The target was a TrmB family transcriptional regulator from Halalkalicoccus.

Its sequence was: MSQATLTQEAAATTPTTAAIDSLLAELDSSNAKLVYLYLATVEEASIDDLQTALEIQQLTLFPTLRTLEDEDLIERNGETITVAA

The starting minibinder, 93 residues long, was: SNYLARAIRILAEKIAEMSPEKALNALKLVKSIVEDDDDDSEYMIAIKAEIIRQADKIMNAIKAGFNPSKEDLKAALEYLKDFVIQQEEEASN

Co-folded model of the target and the binder:
């Protein structure tokens, strides 16, 4: 094994890692972190998908999505919700 | 209400499908959810510490270039899922 073949160069400083660190610093709601966790593990989800998978009521979910959207962490494309690039 | 159980359930179902980088980020999020939980009972403090210990073990293995098998990840996360779900049942009855 060669150290020159490591593909993890700056893995601790990759854009994805930096984005997660920024997310953790900007979010202080466990609901927001939970919703983002789910969206980051699937490519896309509907409102119904989020309610079912997370067992969250709409009264909690919609403010949570609004927070994530305000922070530019998610995008809404019609009825589909995805993690923002 | 029971964010810990839901977070562990998500990991148990999804982590085997994730790239190592995604798995590390998901584990960081779960640790943050655990740290945000404000239940200070001695029992919950012990549960939170166990979740963090298990998450750290998986994260350290991945950072070292060892990718735990899907079976090992599933077993560890099912253990945590069952433990947290049992706490959720006690709190919500």
């Amino acid at each position: 094994m060669s150290q020159a073949t490591l593909t993890q160069e700056a893995a601790a400083t990759t854009p994805t890692t930096a984005a997660i660190d920024s997310l953790l610093a900007e979010l202080d709601s466990s609901n927001a972190k939970l919703v983002y966790l789910y969206l980051a593990t699937v490519e896309e989800a509907s409102i119904d998908d989020l309610q079912t998978a997370l067992e969250i009521q709409q009264l909690t979910l919609f403010p949570t999505l609004r927070t994530l959207e305000d922070e530019d962490l998610i995008e809404r494309n019609g009825e589909t919700i995805t993690v923002a690039a | 209400s029971n964010y810990l159980a839901r977070a562990i359930r998500i990991l148990a179902e999804k982590i085997a499908e994730m790239s190592p980088e995604k798995a590390l980020n998901a584990l960081k999020l779960v640790k943050s959810i655990v740290e945000d939980d404000d239940d200070d009972s001695e029992y919950m403090i012990a549960i939170k510490a166990e979740i963090i210990r298990q998450a750290d073990k998986i994260m350290n293995a991945i950072k070292a270039g060892f990718n735990p098998s899907k079976e090992d990840l599933k077993a560890a996360l099912e253990y945590l899922k069952d433990f947290v779900i049992q706490q959720e049942e006690e709190a919500s009855n």

Nothing was measured in a lab: every structure and every outcome came from a computed prediction of the complex.

The first trial made the change Ala7Ile in the binder's first helix, and predicted binding stayed about the same. Alanine had only grazed the target's Leu34 and Leu37, whereas isoleucine rested against both. But the binder's Ile10 lost its own contact with Leu37, so the extra bulk may simply have redistributed the packing. The starting design remained the incumbent.

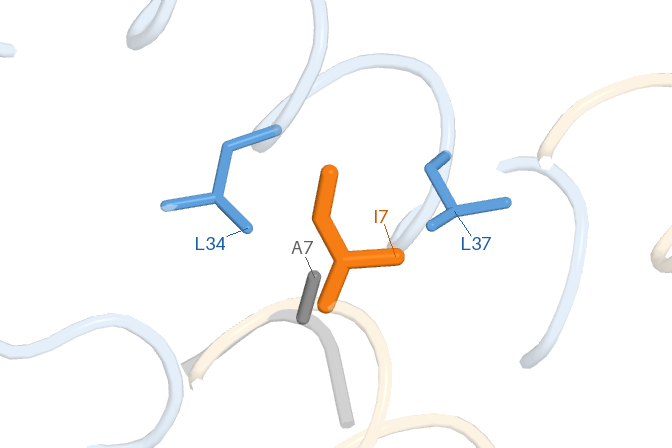
Ala7Ile beside the target's Leu34 and Leu37, with the old side chain gray, the new one orange and target residues blue. The close-ups each come from a single predicted structure, whose polar contacts are dashed; the text follows the consensus of the predictions, so the two can differ.

Leu29Ile, in the second helix, gave a predicted gain and became the incumbent. Both side chains lay against the target's Tyr36 and Leu37, but isoleucine exchanged the target's Leu23 for Lys33, and the binder's Ser32 now reached the target's Leu24. Isoleucine is the same size as leucine but branches nearer the backbone, so shape probably made the difference.

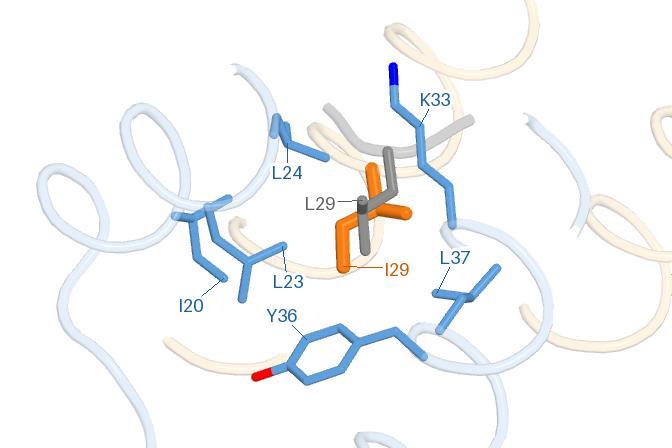
Leu29Ile among the target's Ile20, Leu23, Leu24, Lys33, Tyr36 and Leu37.

With Lys22Tyr, earlier in that helix, the modelled interaction got weaker. Lysine and tyrosine both leaned on the target's Thr14, so the contacts did not explain the loss. Perhaps a flexible, positive side chain suited this acidic target better than a rigid ring. Lysine stayed.

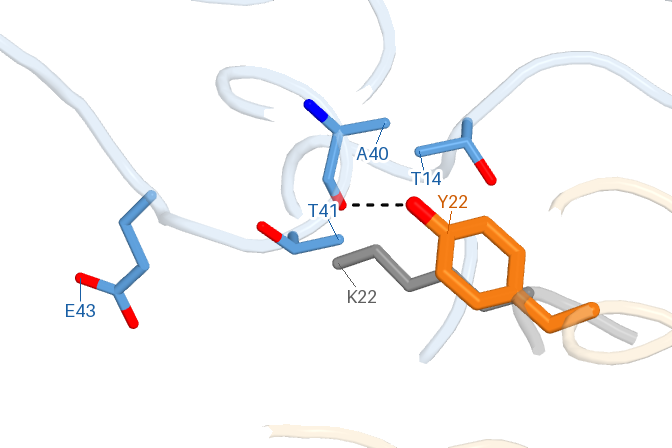
Lys22Tyr with the target's Thr14, Ala40, Thr41 and Glu43.

Asp37Gln, in the loop after the second helix, made a better predicted binder and was carried forward. Aspartate had found no lasting partner. Glutamine, longer and uncharged, formed a hydrogen bond to the target's Ser30, and the binder's neighbouring Asp36 gained a bond to the same serine. Together they plausibly secured this edge of the interface.

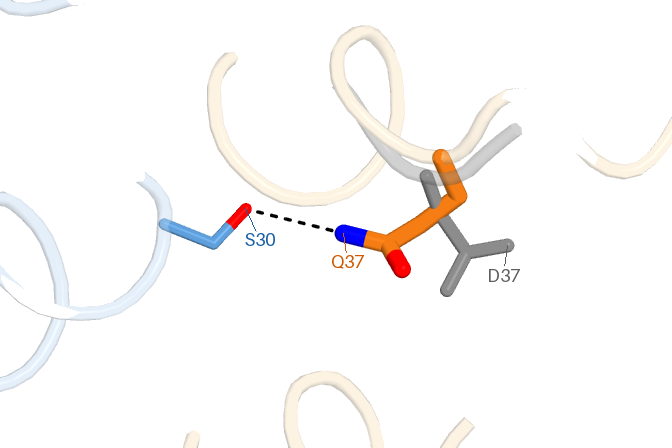
Asp37Gln near the target's Ser30.

Next came Lys28Glu in the second helix, a predicted loss. Lysine had lain along the target's Thr17, Ile20 and Asp21, forming a salt bridge with the aspartate. Glutamate kept only the contact with Ile20. Reversing the charge likely replaced attraction with repulsion, and the change was dropped.

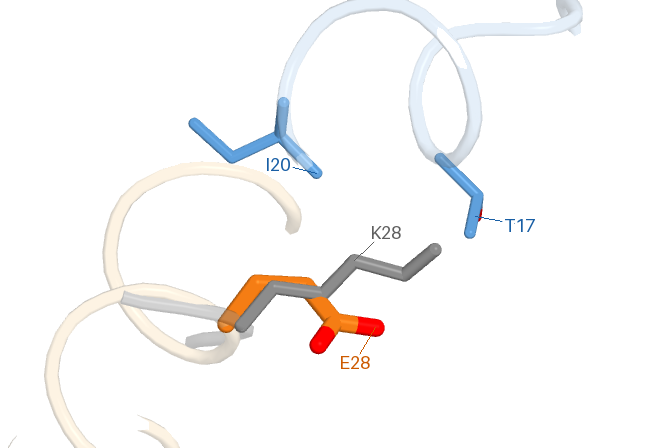
Lys28Glu with the target's Thr17 and Ile20, the old binder superimposed on the new pose.

The change Lys14His, in the first helix, strengthened the modelled interaction and entered the incumbent. Histidine sat against the target's Thr41, just as lysine had. The new contacts appeared at the binder's Lys22, which now touched Thr41 and hydrogen-bonded to the target's backbone at Ala40 and Thr41. The benefit may therefore have been indirect, with a shorter, mostly neutral side chain letting Lys22 settle nearby.

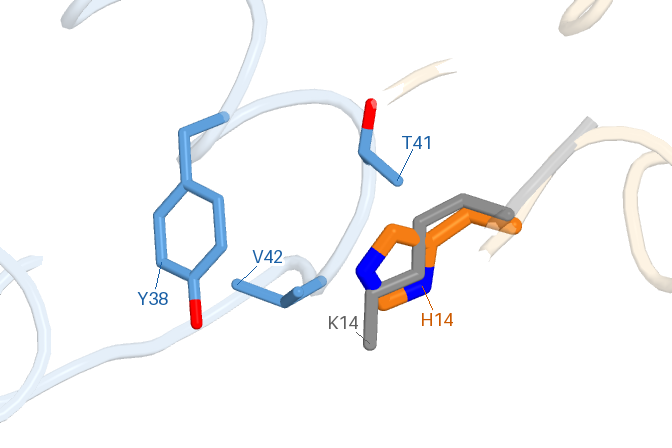
Lys14His beside the target's Tyr38, Thr41 and Val42.

The following trial combined Ala7Ile and Arg9Gln in the first helix with Lys22Ile in the second, and produced a far poorer predicted binder. Ile7 met the target's Leu34, but Gln9 lost arginine's hydrogen bond to the target's backbone at Ala53. Ile22 only brushed the target's Thr14, giving up lysine's bonds to Ala40 and Thr41 and its salt bridge with Glu43. The binder's Tyr3 also left the target's Asn31. Since Ala7Ile alone had been neutral in the starting design, the lost polar contacts were the likelier cause, though no single change could be blamed. None was kept.

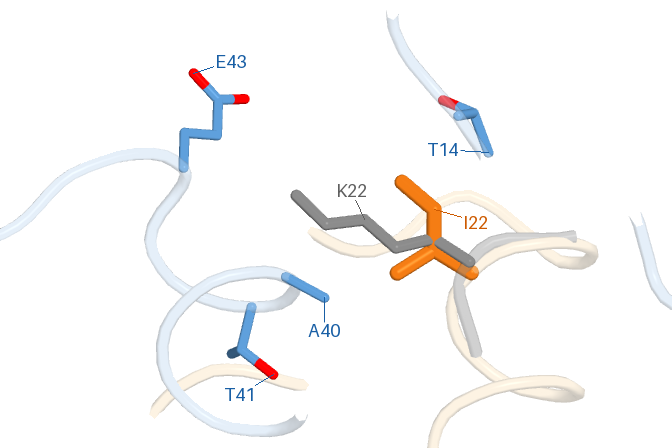
Lys22Ile with the target's Thr14, Ala40, Thr41 and Glu43.

Glu90Ala, in the fourth helix, left predicted binding essentially unchanged. Neither side chain made lasting contact with the target, which presumably explained why removing the charge mattered so little. The incumbent stood.

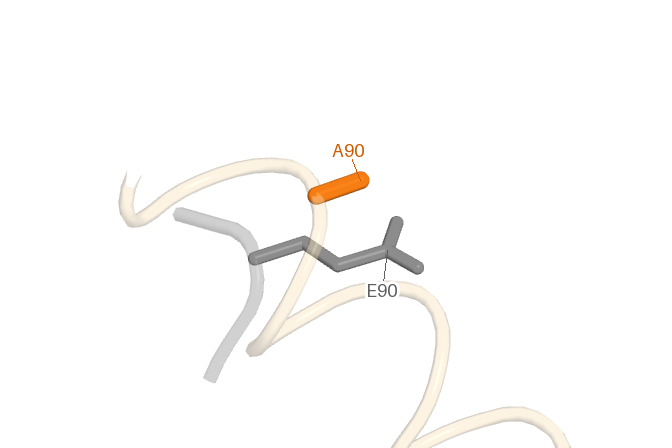
Glu90Ala, with no target residue close enough to draw.

Ala7Tyr, back in the first helix, brought a large predicted loss and was discarded. Where alanine had hardly reached the target, tyrosine pressed against its Leu34, Leu37 and Tyr38 and hydrogen-bonded to its Thr41. Meanwhile, the binder's Tyr3 lost its hold on the target's Ser30 and Asn31. The site had tolerated isoleucine, but a bulky ring may have wedged the helix out of position despite making contacts of its own.

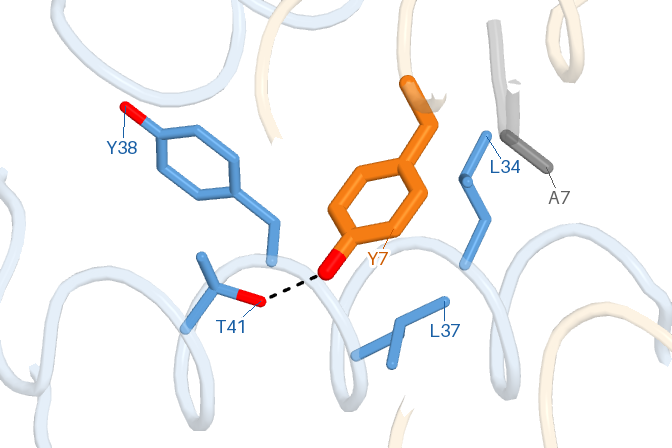
Ala7Tyr among the target's Leu34, Leu37, Tyr38 and Thr41.

After Asn25Leu, in the second helix, the modelled interaction was about as strong as before. Asparagine had touched the target's Ile20 and hydrogen-bonded to its Thr17 and the backbone of its Pro15. Leucine offered only nonpolar contact, with the target's Ile20 and Leu23, and the binder's Lys22 and Lys28 lost some contacts too. Added hydrophobic burial may have balanced those losses. Asparagine was retained.

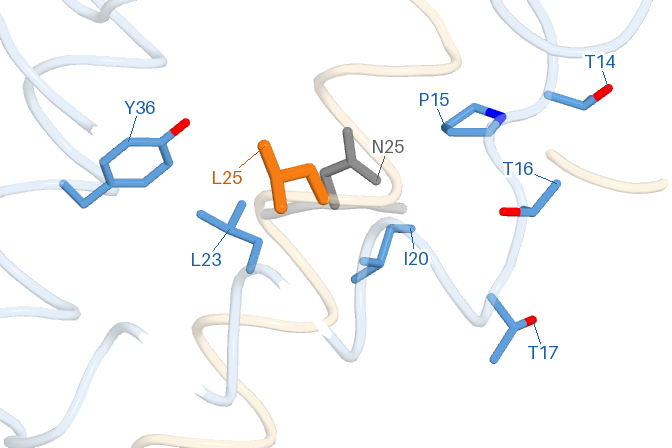
Asn25Leu with target residues including Pro15, Thr17, Ile20 and Leu23.

Asp36Ser, at the end of the second helix, made no appreciable difference to predicted binding. The salt bridge and packing with the target's Lys33 gave way to a hydrogen bond with its Ser30. One polar contact apparently substituted for another, and the incumbent stayed.

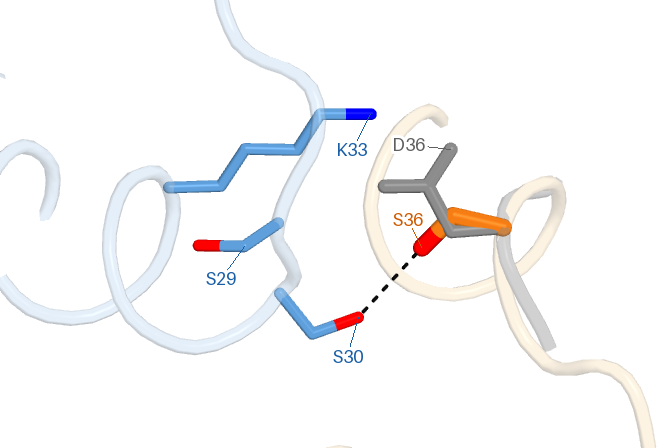
Asp36Ser near the target's Ser29, Ser30 and Lys33.

Another trial combined Tyr3Ile and Ile10Val in the first helix with Ala76Arg in the fourth, and produced a better predicted binder. Ile3 lost tyrosine's hydrogen bond to the target's Asn31, but still touched Ser30 and Asn31 and added Leu34. The smaller Val10 kept the target's Leu37 and Tyr38 while letting go of Thr41. Position 76 had no stable contact before or after. Elsewhere, the target's Glu55 gained a hydrogen bond from the binder's Ser1 and a salt bridge with the binder's Arg9. Smaller side chains may have let the first helix sit more comfortably, but the trial could not apportion credit. All three changes joined the incumbent.

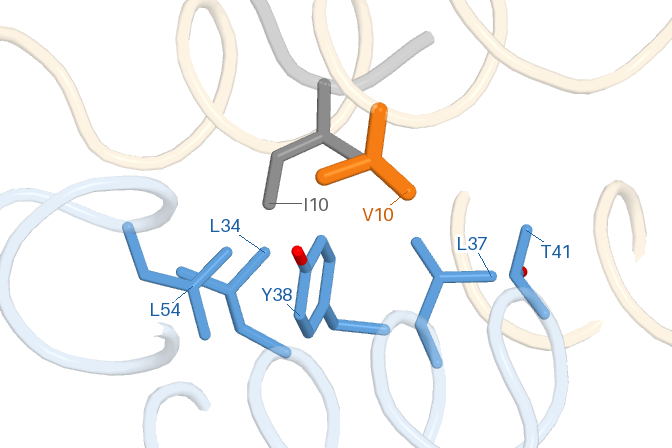
Ile10Val among the target's Leu34, Leu37, Tyr38, Thr41 and Leu54.

With Asp36Asn, the modelled interaction held level. Asparagine kept the hydrogen bond to the target's Ser30, lay against its Lys33 without a salt bridge, and bonded to its backbone at Asp28. As with serine, the negative charge seemed dispensable at this helix end when other polar contacts were available. Aspartate remained.

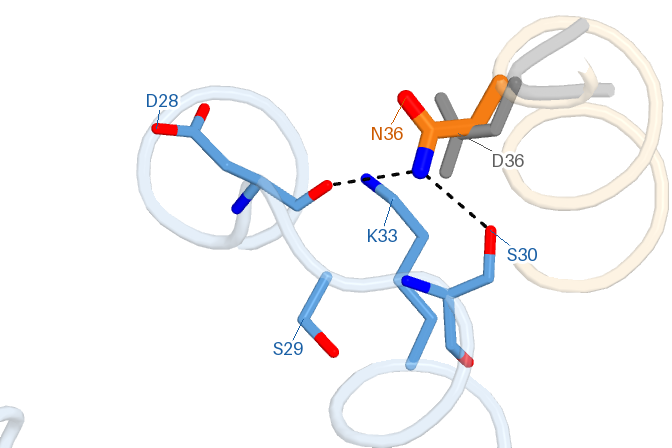
Asp36Asn with the target's Asp28, Ser29, Ser30 and Lys33.

Ala46Glu, in the third helix, yielded neither a predicted gain nor a loss, and was not adopted. Alanine had not engaged the target, and the longer, charged glutamate found no steady partner there either.

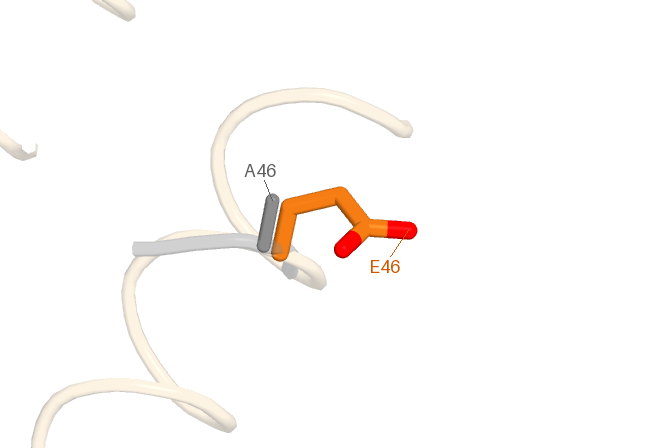
Ala46Glu, with no target residue near enough to show.

Ile33Phe, in the second helix, made the modelled interaction far weaker. Phenylalanine touched the target's Lys33 and Leu34, as isoleucine had, but the surroundings shifted. The binder's Val10 and His14 picked up the target's Thr41 and Val42, while the binder's Ile3, Arg9 and Gln37 lost the target's Asn31, Glu55 and Ser30, respectively. The ring was probably too large to fit without displacing the binder, and the incumbent kept isoleucine.

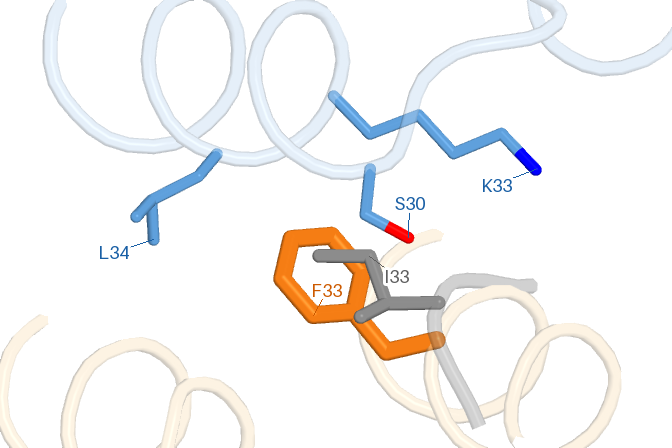
Ile33Phe beside the target's Ser30, Lys33 and Leu34.

Glu17Gly, at the end of the first helix, was about neutral for predicted binding. Neither residue held on to the target, and a new contact between the binder's His14 and the target's Val42 brought no evident benefit. The incumbent was unchanged.

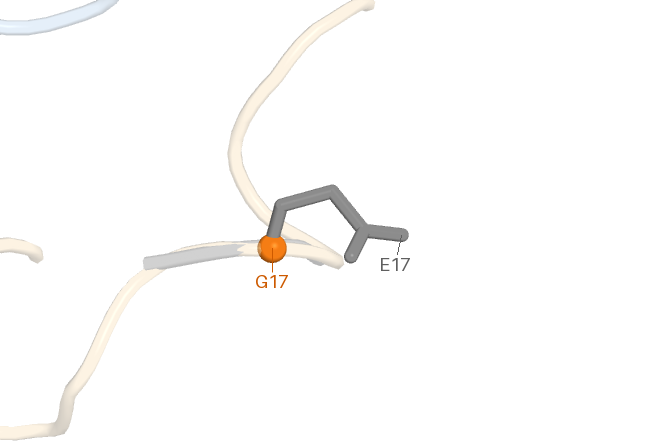
Glu17Gly, with no target residue within drawing distance.

Ile29Leu restored the original residue in the second helix and gave a predicted loss. Leucine kept the target's Leu24, Tyr36 and Leu37 but traded Lys33 for Ile20, and the binder's Lys28 slipped off the target's Thr17. In both comparisons only isoleucine had reached Lys33, supporting the inference that its shape suited this site. Isoleucine stayed.

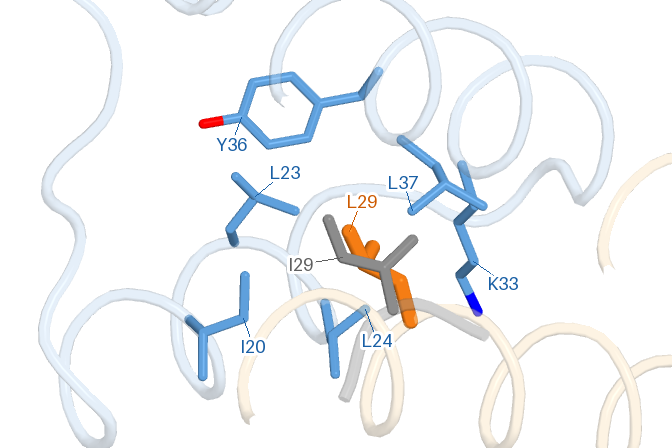
Ile29Leu among the target's Ile20, Leu23, Leu24, Lys33, Tyr36 and Leu37.

The best design overall thus carried Tyr3Ile, Ile10Val, Lys14His, Leu29Ile, Asp37Gln and Ala76Arg. It was a far better predicted binder than the start, with a confidently modelled interface.

Its sequence was: SNILARAIRVLAEHIAEMSPEKALNALKIVKSIVEDQDDDSEYMIAIKAEIIRQADKIMNAIKAGFNPSKEDLKARLEYLKDFVIQQEEEASN

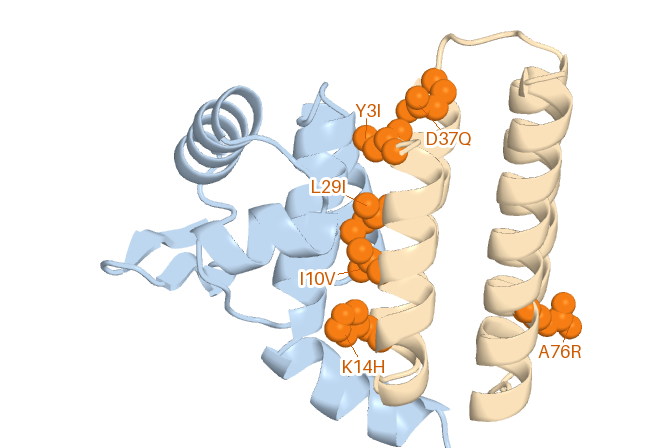
The whole final complex, with the target pale blue, the binder pale orange and side chains that differ from the start as orange spheres.

The predictions favored a binder whose first two helices laid compact, branched hydrophobic side chains against the target's helix from Ser30 to Tyr38. The binder's Ile3, Val10, Ile29 and Ile33 filled that role, although the first two were tested only within a combined change. Around them, the predictions favored histidine at binder position 14, glutamine at 37 to reach the target's Ser30, and positive charges facing the target's acids: Lys22 toward Glu43, Lys28 toward Asp21 and, less certainly, Arg9 toward Glu55.

Binder position 36 accepted each small polar residue tried, position 25 took asparagine or leucine, and single changes away from the interface did little. What the predictions argued against was replacing the binder's Lys22 or Lys28, using leucine at 29 and, most strongly, crowding the hydrophobic centre with an aromatic ring at 7 or 33.